# Interface edits in a nanobody designed against YbeY

The starting design is a 117-residue nanobody (VHH) modelled against the endoribonuclease YbeY of Mycoplasmopsis synoviae, which it meets with all three CDR loops and part of its framework. All structures and binding effects described here are computed, not measured.

Target sequence: MVKNTNLINISTYKNDVIYFEKEMHEILNNFAKYFKINKQIILDVSIVSSYTSRKLNFEYRQKDKTTDILSFGYDDFDLYDKMPFLNLGELVICNNKIKKQAIIFNHSIKREFLYLFTHGLVHLYGYDHQSEKEKKEMDFIVDSIFNPLKITRND

Starting nanobody: EVQLVESGGGLVQPGRSLTLSCAASGSIPGNSIVGWYRQAPGKQRELVAAIVGDSPSPADSVKGRFTISRDNAKNSIYLQMNSLRPEDTALYYCARDAISPKGLYYWGQGTQVTVSS

A model of the two together, with the target as the first chain:
């Protein structure tokens, strides 16, 4: 394997949106290591306004409110099953909601963004948090992927 | 919204070649997956070949016979099909793999390839 760099396609709703591309790639690489994924991972990330987040949340989840993250997986994962890459899907992240959550949880914006990003990846891979058991399992996985970056609440 | 239009299909004899073209109405980001898919009568749609950036990946069933390529200047994706066999008969589609509020994939009308003696 000469070069198997994971790819993130990032789009933003305006030019001055804060995101952490280097750390996002580190997390994606840790994700691949945790799940023993040898394929190149392709991921789309859209950083959107509160309006767009609310609109998509209503259209796809029937909830008329802004949300921090929406994850959109591909129902046809078997289409790419034999390809040398894994099409993981798309994360839609609401910048304003992350800023509010950082204040509430007493975390830096960086820590909140990257933790939520990690959570989104694990959700795309097929994990959920509807039950207490599922929530505990997902939290353990997320922490295992995120904690090696050593990003504290003060970063 | 980027639209993809397939062309180049037709009736050909076994062993012959065809080039399929996929014209995009605008720029396709380089890290996006663009692929050729096909659906034969009575079968599910399957991926034939995909390209990410400049890295082509043919499906095992067509490896060595089909080549996908990309021309960013013309916003076009091509499928060179050599040594065609009757089992390659199908409706061929070009698509960018993206999720959007309008649906998961933008499937066009496709272009029919029929391989028959």

Numbering is sequential along each chain and follows no antibody scheme. In CDR1, N31 rests on the target's L7 and N9, with a backbone hydrogen bond to N9, while I33 lies against the target's I42, F85 and N87. From CDR2, A50 and V52 cover target F85, and S57 meets target P84. Framework L47 sits on the target's L79, Y80 and M83, and framework Y37 hydrogen-bonds to Y80. In CDR3, D97 engages the target's Y74, Y80 and N87, and P101 reaches target Y60.

Each mutant is built on and compared with the current lead, initially this design.

## CDR3 and CDR1 around target Y74 and N87

D97→L is a predicted downgrade to binding. The aspartate lies against target Y74 and hydrogen-bonds to target Y80 and N87, whereas the leucine mutant cannot be placed with confidence. A leucine side chain is similar in size but forms no hydrogen bonds, which suggests that this site needs a polar group.

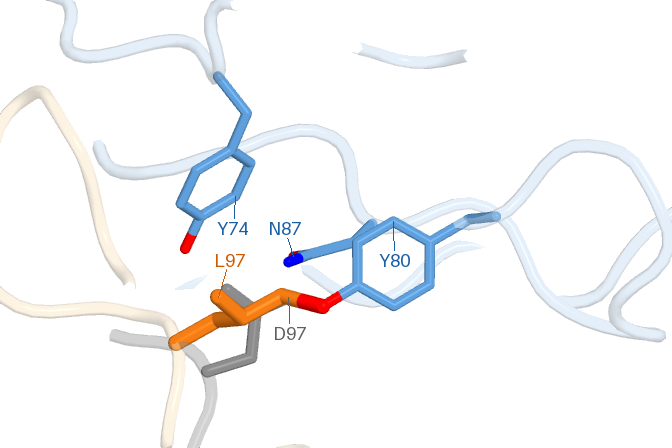
D97→L, with the old side chain in gray, the new one in orange and target Y74, Y80 and N87 in blue. Throughout, dashed lines are the polar contacts of just the one model drawn; the discussion ignores those that don't recur across predictions.

Predicted affinity is reduced after I33→V + Y105→V. Binder I33 contacts the target's I42, F85 and N87, and binder Y105 only grazes target L79 and Y80. The mutant has no reliable pose. Shortening residue 33 may loosen the hydrophobic packing, but the effects of the two edits cannot be separated.

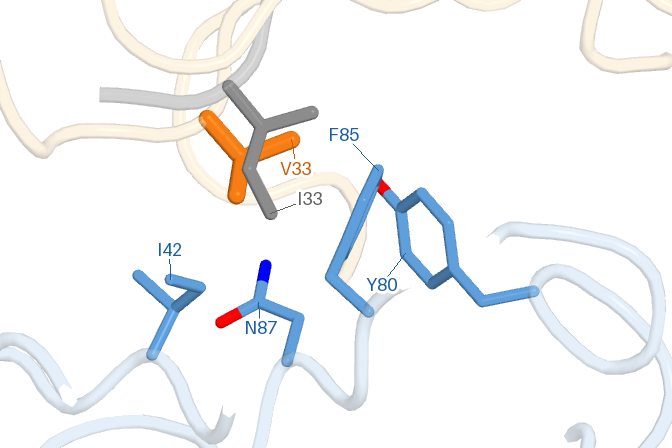
I33→V beside target I42, Y80, F85 and N87.

A98→V + I99→F is computed to be an affinity-reducing change. Both original residues brush target Y74, and binder I99 also skims target E90. Enlarging them leaves the binding geometry uncertain, so light contact here may not mean that there is room to fill.

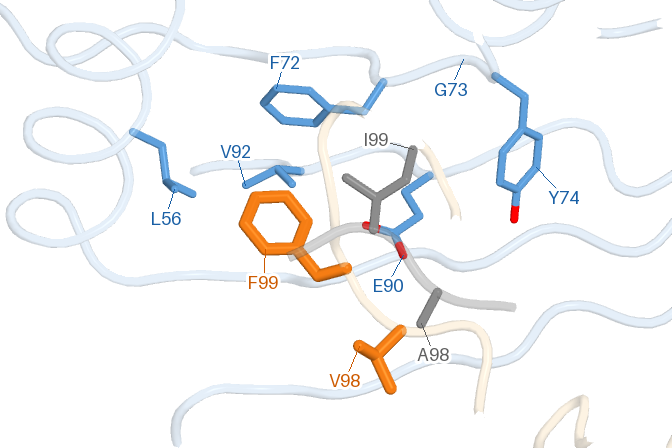
A98→V + I99→F with target L56, F72, G73, Y74, E90 and V92.

## CDR1 and CDR2 on the target strands

The modelled effect of V52→S is a large drop in target engagement relative to the current lead. Valine offers a nonpolar surface to the ring of target F85, and with serine no dependable complex emerges. The smaller, polar side chain is probably a poor partner for this aromatic patch.

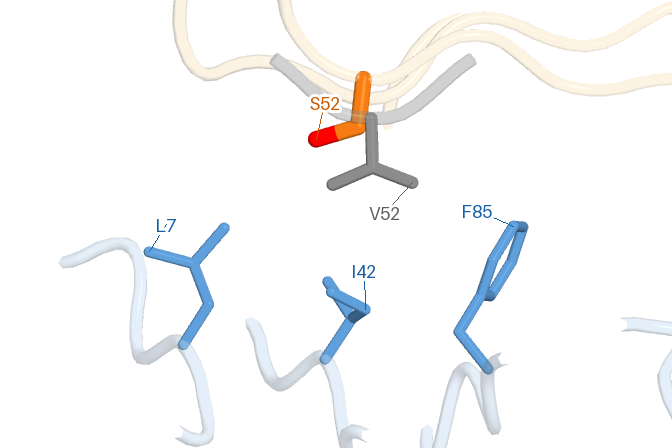
V52→S near target L7, I42 and F85.

The N31→D edit sharply decreases the binder's predicted affinity. Asparagine lies along target L7 and N9 and makes a backbone hydrogen bond to N9; the mutant's placement is unresolved. Aspartate has nearly the same shape, so the likely cause is the added negative charge or the loss of the amide's hydrogen-bond donor.

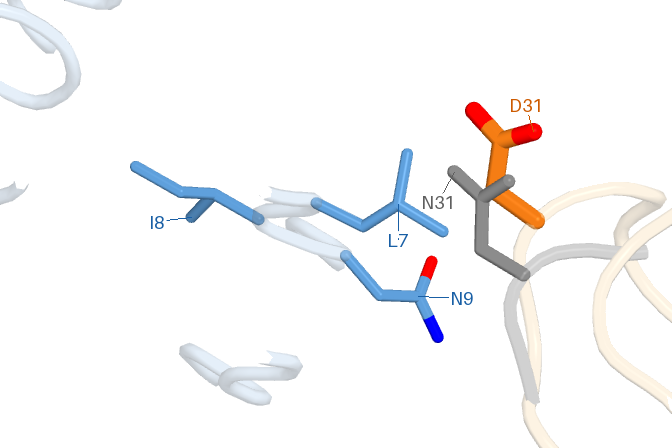
N31→D alongside target L7, I8 and N9.

For N31→E + P101→V, expected affinity declines steeply. The edits alter the binder's contact points with target L7 and N9 and with target Y60, respectively, and no trustworthy pose results. This is consistent with an acid being unwelcome at binder position 31, although the valine may contribute.

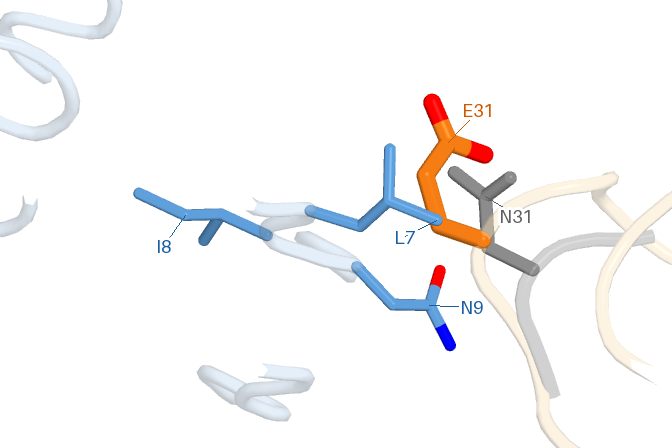
N31→E alongside target L7, I8 and N9.

I33→L + P101→L + K102→G amounts to an upgrade in predicted binding, and all three edits carry forward. Binder L33 keeps the contact with target F85 and meets Y80 in place of I42 and N87. Binder L101 gives up proline's packing and backbone hydrogen bond at target Y60 for a backbone bond to target E90. Binder G102 makes no persistent contact, where lysine brushed Y60.

Elsewhere, binder S32 gains a backbone hydrogen bond to target N9, and binder S100 bonds to target E90. Removing a proline and adding a glycine may let CDR3 settle differently, but no single edit can be credited.

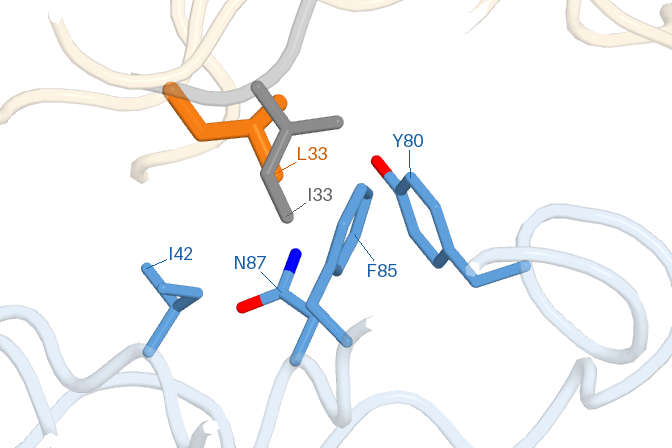
I33→L among target I42, Y80, F85 and N87.

## CDR3 and the interface rim

After D97→H + Y105→M, computed affinity is improved, and this mutant becomes the current lead. Histidine retains the packing on target Y74 and the hydrogen bond to Y80, but lacks the aspartate's bond to N87 and its backbone bond to Y74. Binder Y105 rests on target Y60 in the preceding lead, while M105 just reaches target Y80.

The pose also shifts. Binder N31 gains packing on target N9 and a hydrogen bond to the backbone of target I8, and binder V52 picks up target I42. Binder I99 leaves target Y74, and binder S100 loses its bond to target E90. The benefit may come from this reseating as much as from either side chain.

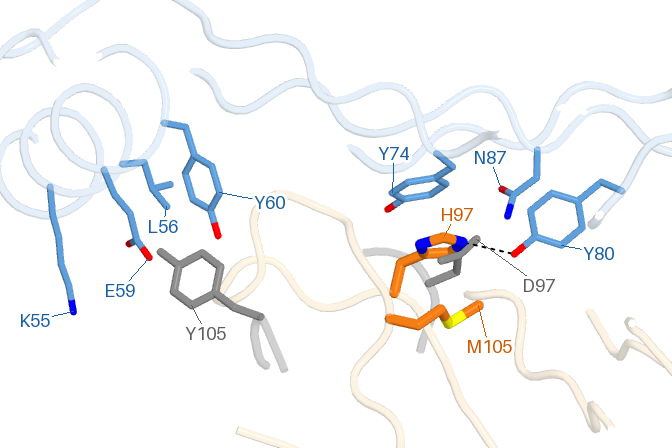
D97→H + Y105→M with target K55, L56, E59, Y60, Y74, Y80 and N87.

In the modelled complex, S32→D + G103→P is a strongly affinity-reducing change. Binder S32 has only glancing contact with target N9, as does binder G103 with target F72, Y74 and E90, yet the mutant finds no convincing pose. Such light contacts do not explain the loss. Proline may forbid a backbone shape that glycine allows, or the new charge may be unfavorable.

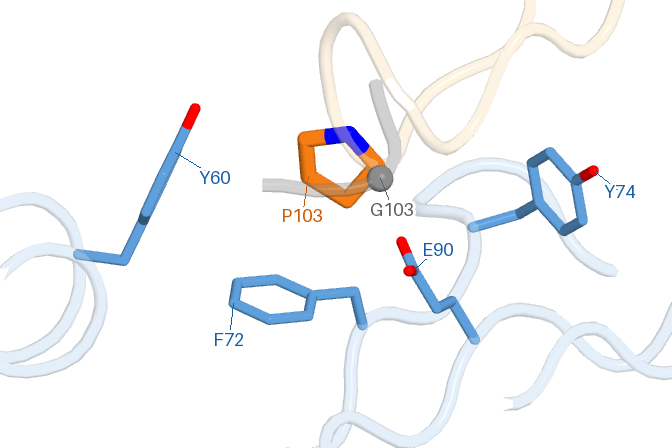
G103→P near target Y60, F72, Y74 and E90.

With S55→N, predicted target engagement is comparable to that of the current lead, and the edit is not kept. Serine has no stable target partner, and asparagine merely brushes target N4. A polar swap at the rim appears to matter little.

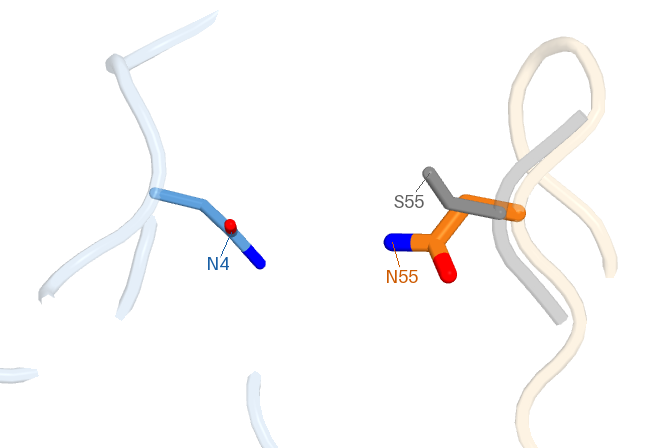
S55→N beside target N4.

## The surface around target Y80 and F85

P29→S + L33→W + H97→M greatly decreases the binder's expected affinity. In the current lead, P29 grazes target N9, L33 sits on target F85, and H97 lies against target Y74 while bonding to target Y80. The mutant cannot be positioned reliably. Tryptophan may be too bulky, and methionine cannot reproduce histidine's hydrogen bonding, but neither effect is isolated.

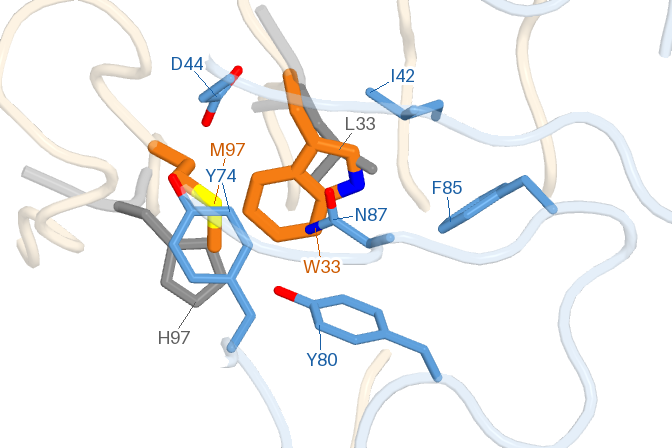
L33→W + H97→M, with the mutant laid onto the earlier design's pose, among target I42, D44, Y74, Y80, F85 and N87.

For L33→H + P58→L + M105→F, computed affinity declines markedly, and no clear binding mode emerges. Binder P58 and M105 only skim target M83 and Y80, respectively, so binder L33 on target F85 is the most substantial contact altered. A polar ring may suit that patch less well than leucine, though the other edits could share the blame.

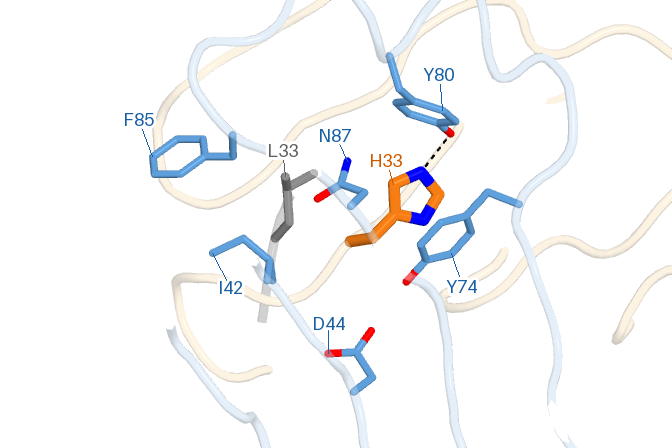
L33→H among target I42, D44, Y74, Y80, F85 and N87.

## The CDR3 and CDR2 loop backbones

I99→P registers as a predicted upgrade to binding and joins the current lead. Isoleucine packs against target L56, E90 and V92, whereas proline makes only faint contact with target S11, S46 and E90. The local contacts therefore do not explain the gain. Binder L47 does gain packing on target L79, and proline may hold CDR3 in a shape that helps the wider interface.

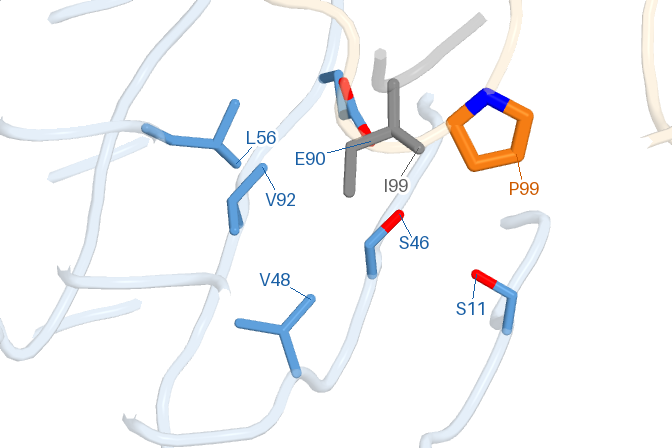
I99→P with target S11, S46, V48, L56, E90 and V92.

Modelled affinity is greatly reduced after S32→N + H97→L + P99→F. Binder residue 32 still only grazes target N9. Binder L97 makes backbone hydrogen bonds to target Y74 and N87 but lacks histidine's bond to Y80. Binder F99 spreads over target F72, G73, Y74, G89 and E90.

The pose shifts, bringing binder L33 onto target I42 and binder L101 onto target L56, with a backbone bond from L101 to target E90. In exchange, the binder loses the packing of N31 on target L7, the bond from Y37 to target Y80 and the packing of L47 on target L79. The added CDR3 contact seems to come at the expense of more valuable anchors.

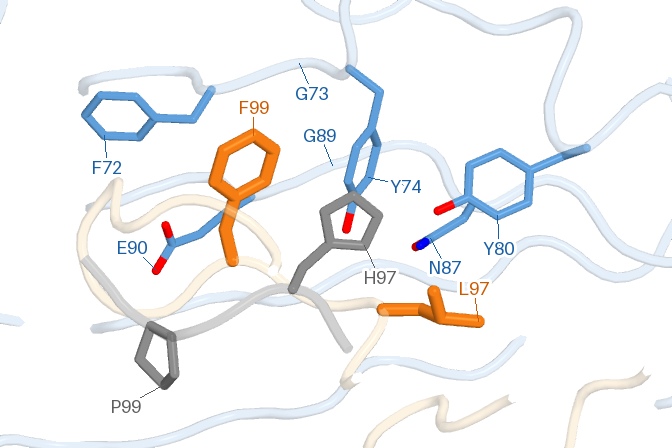
H97→L + P99→F, with the old binder laid onto the new pose, among target F72, G73, Y74, Y80, N87, G89 and E90.

The P56→S edit greatly increases the binder's predicted affinity and is kept. Proline has no lasting target contact, and serine only brushes target F85, too little to explain the gain directly. Elsewhere, binder L33 gains packing on target I42 and N87, and binder Y37 gains a hydrogen bond to target D76. Releasing the proline's constraint on CDR2 may let the neighboring surface seat more closely.

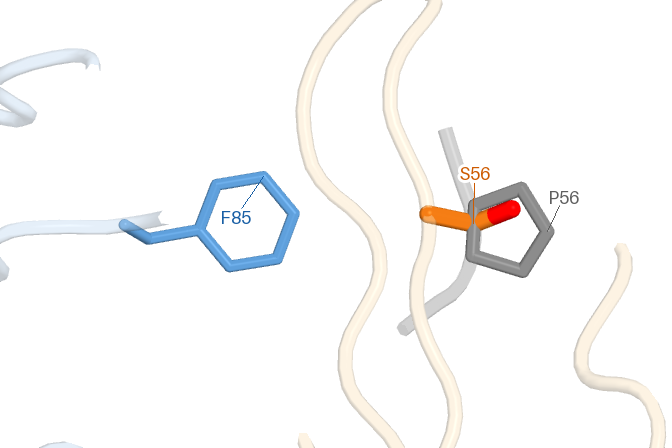
P56→S beside target F85.

## The assembled interface

The best design overall carries I33→L + P56→S + D97→H + I99→P + P101→L + K102→G + Y105→M. It is predicted to bind far better than the starting design, and its interface is modelled with confidence.

Final nanobody: EVQLVESGGGLVQPGRSLTLSCAASGSIPGNSLVGWYRQAPGKQRELVAAIVGDSSSPADSVKGRFTISRDNAKNSIYLQMNSLRPEDTALYYCARHAPSLGGLMYWGQGTQVTVSS

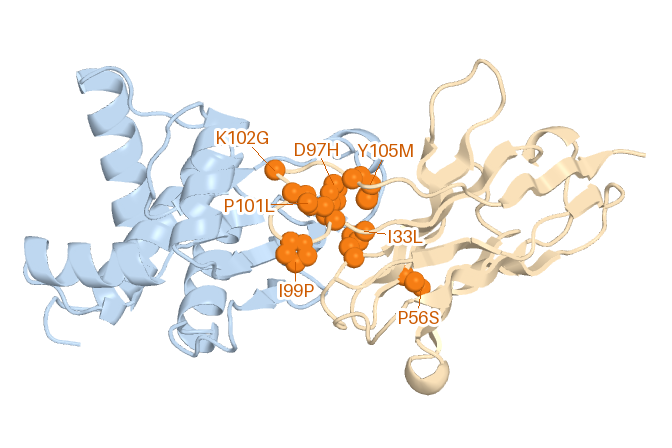
The whole final complex, with the target in pale blue, the binder in pale orange and the side chains that differ from the start as orange spheres.

The predictions favor a nonpolar core, with binder L33, A50 and V52 around target F85 and binder L47 on target L79, Y80 and M83. Polar anchors flank it: binder N31 bonds to the backbone of target I8, binder Y37 to target D76 and Y80, and binder H97, still against target Y74, now to D76. CDR3 adds backbone hydrogen bonds from S100 to target E90, from L101 to target Y60, and from G103 and M105 to target D75.

Single edits support a neutral amide at binder position 31, a hydrophobic side chain at 52 and a hydrogen-bonding one at 97. They also favor serine over proline at 56 but proline over isoleucine at 99, so the value of loop rigidity appears to depend on the site. The predictions argue against an acid at 31, serine at 52 and leucine at 97. On the weaker evidence of combined edits, they prefer a medium aliphatic side chain to a ring at 33, and disfavor phenylalanine at 99 and the pairing of aspartate at 32 with proline at 103.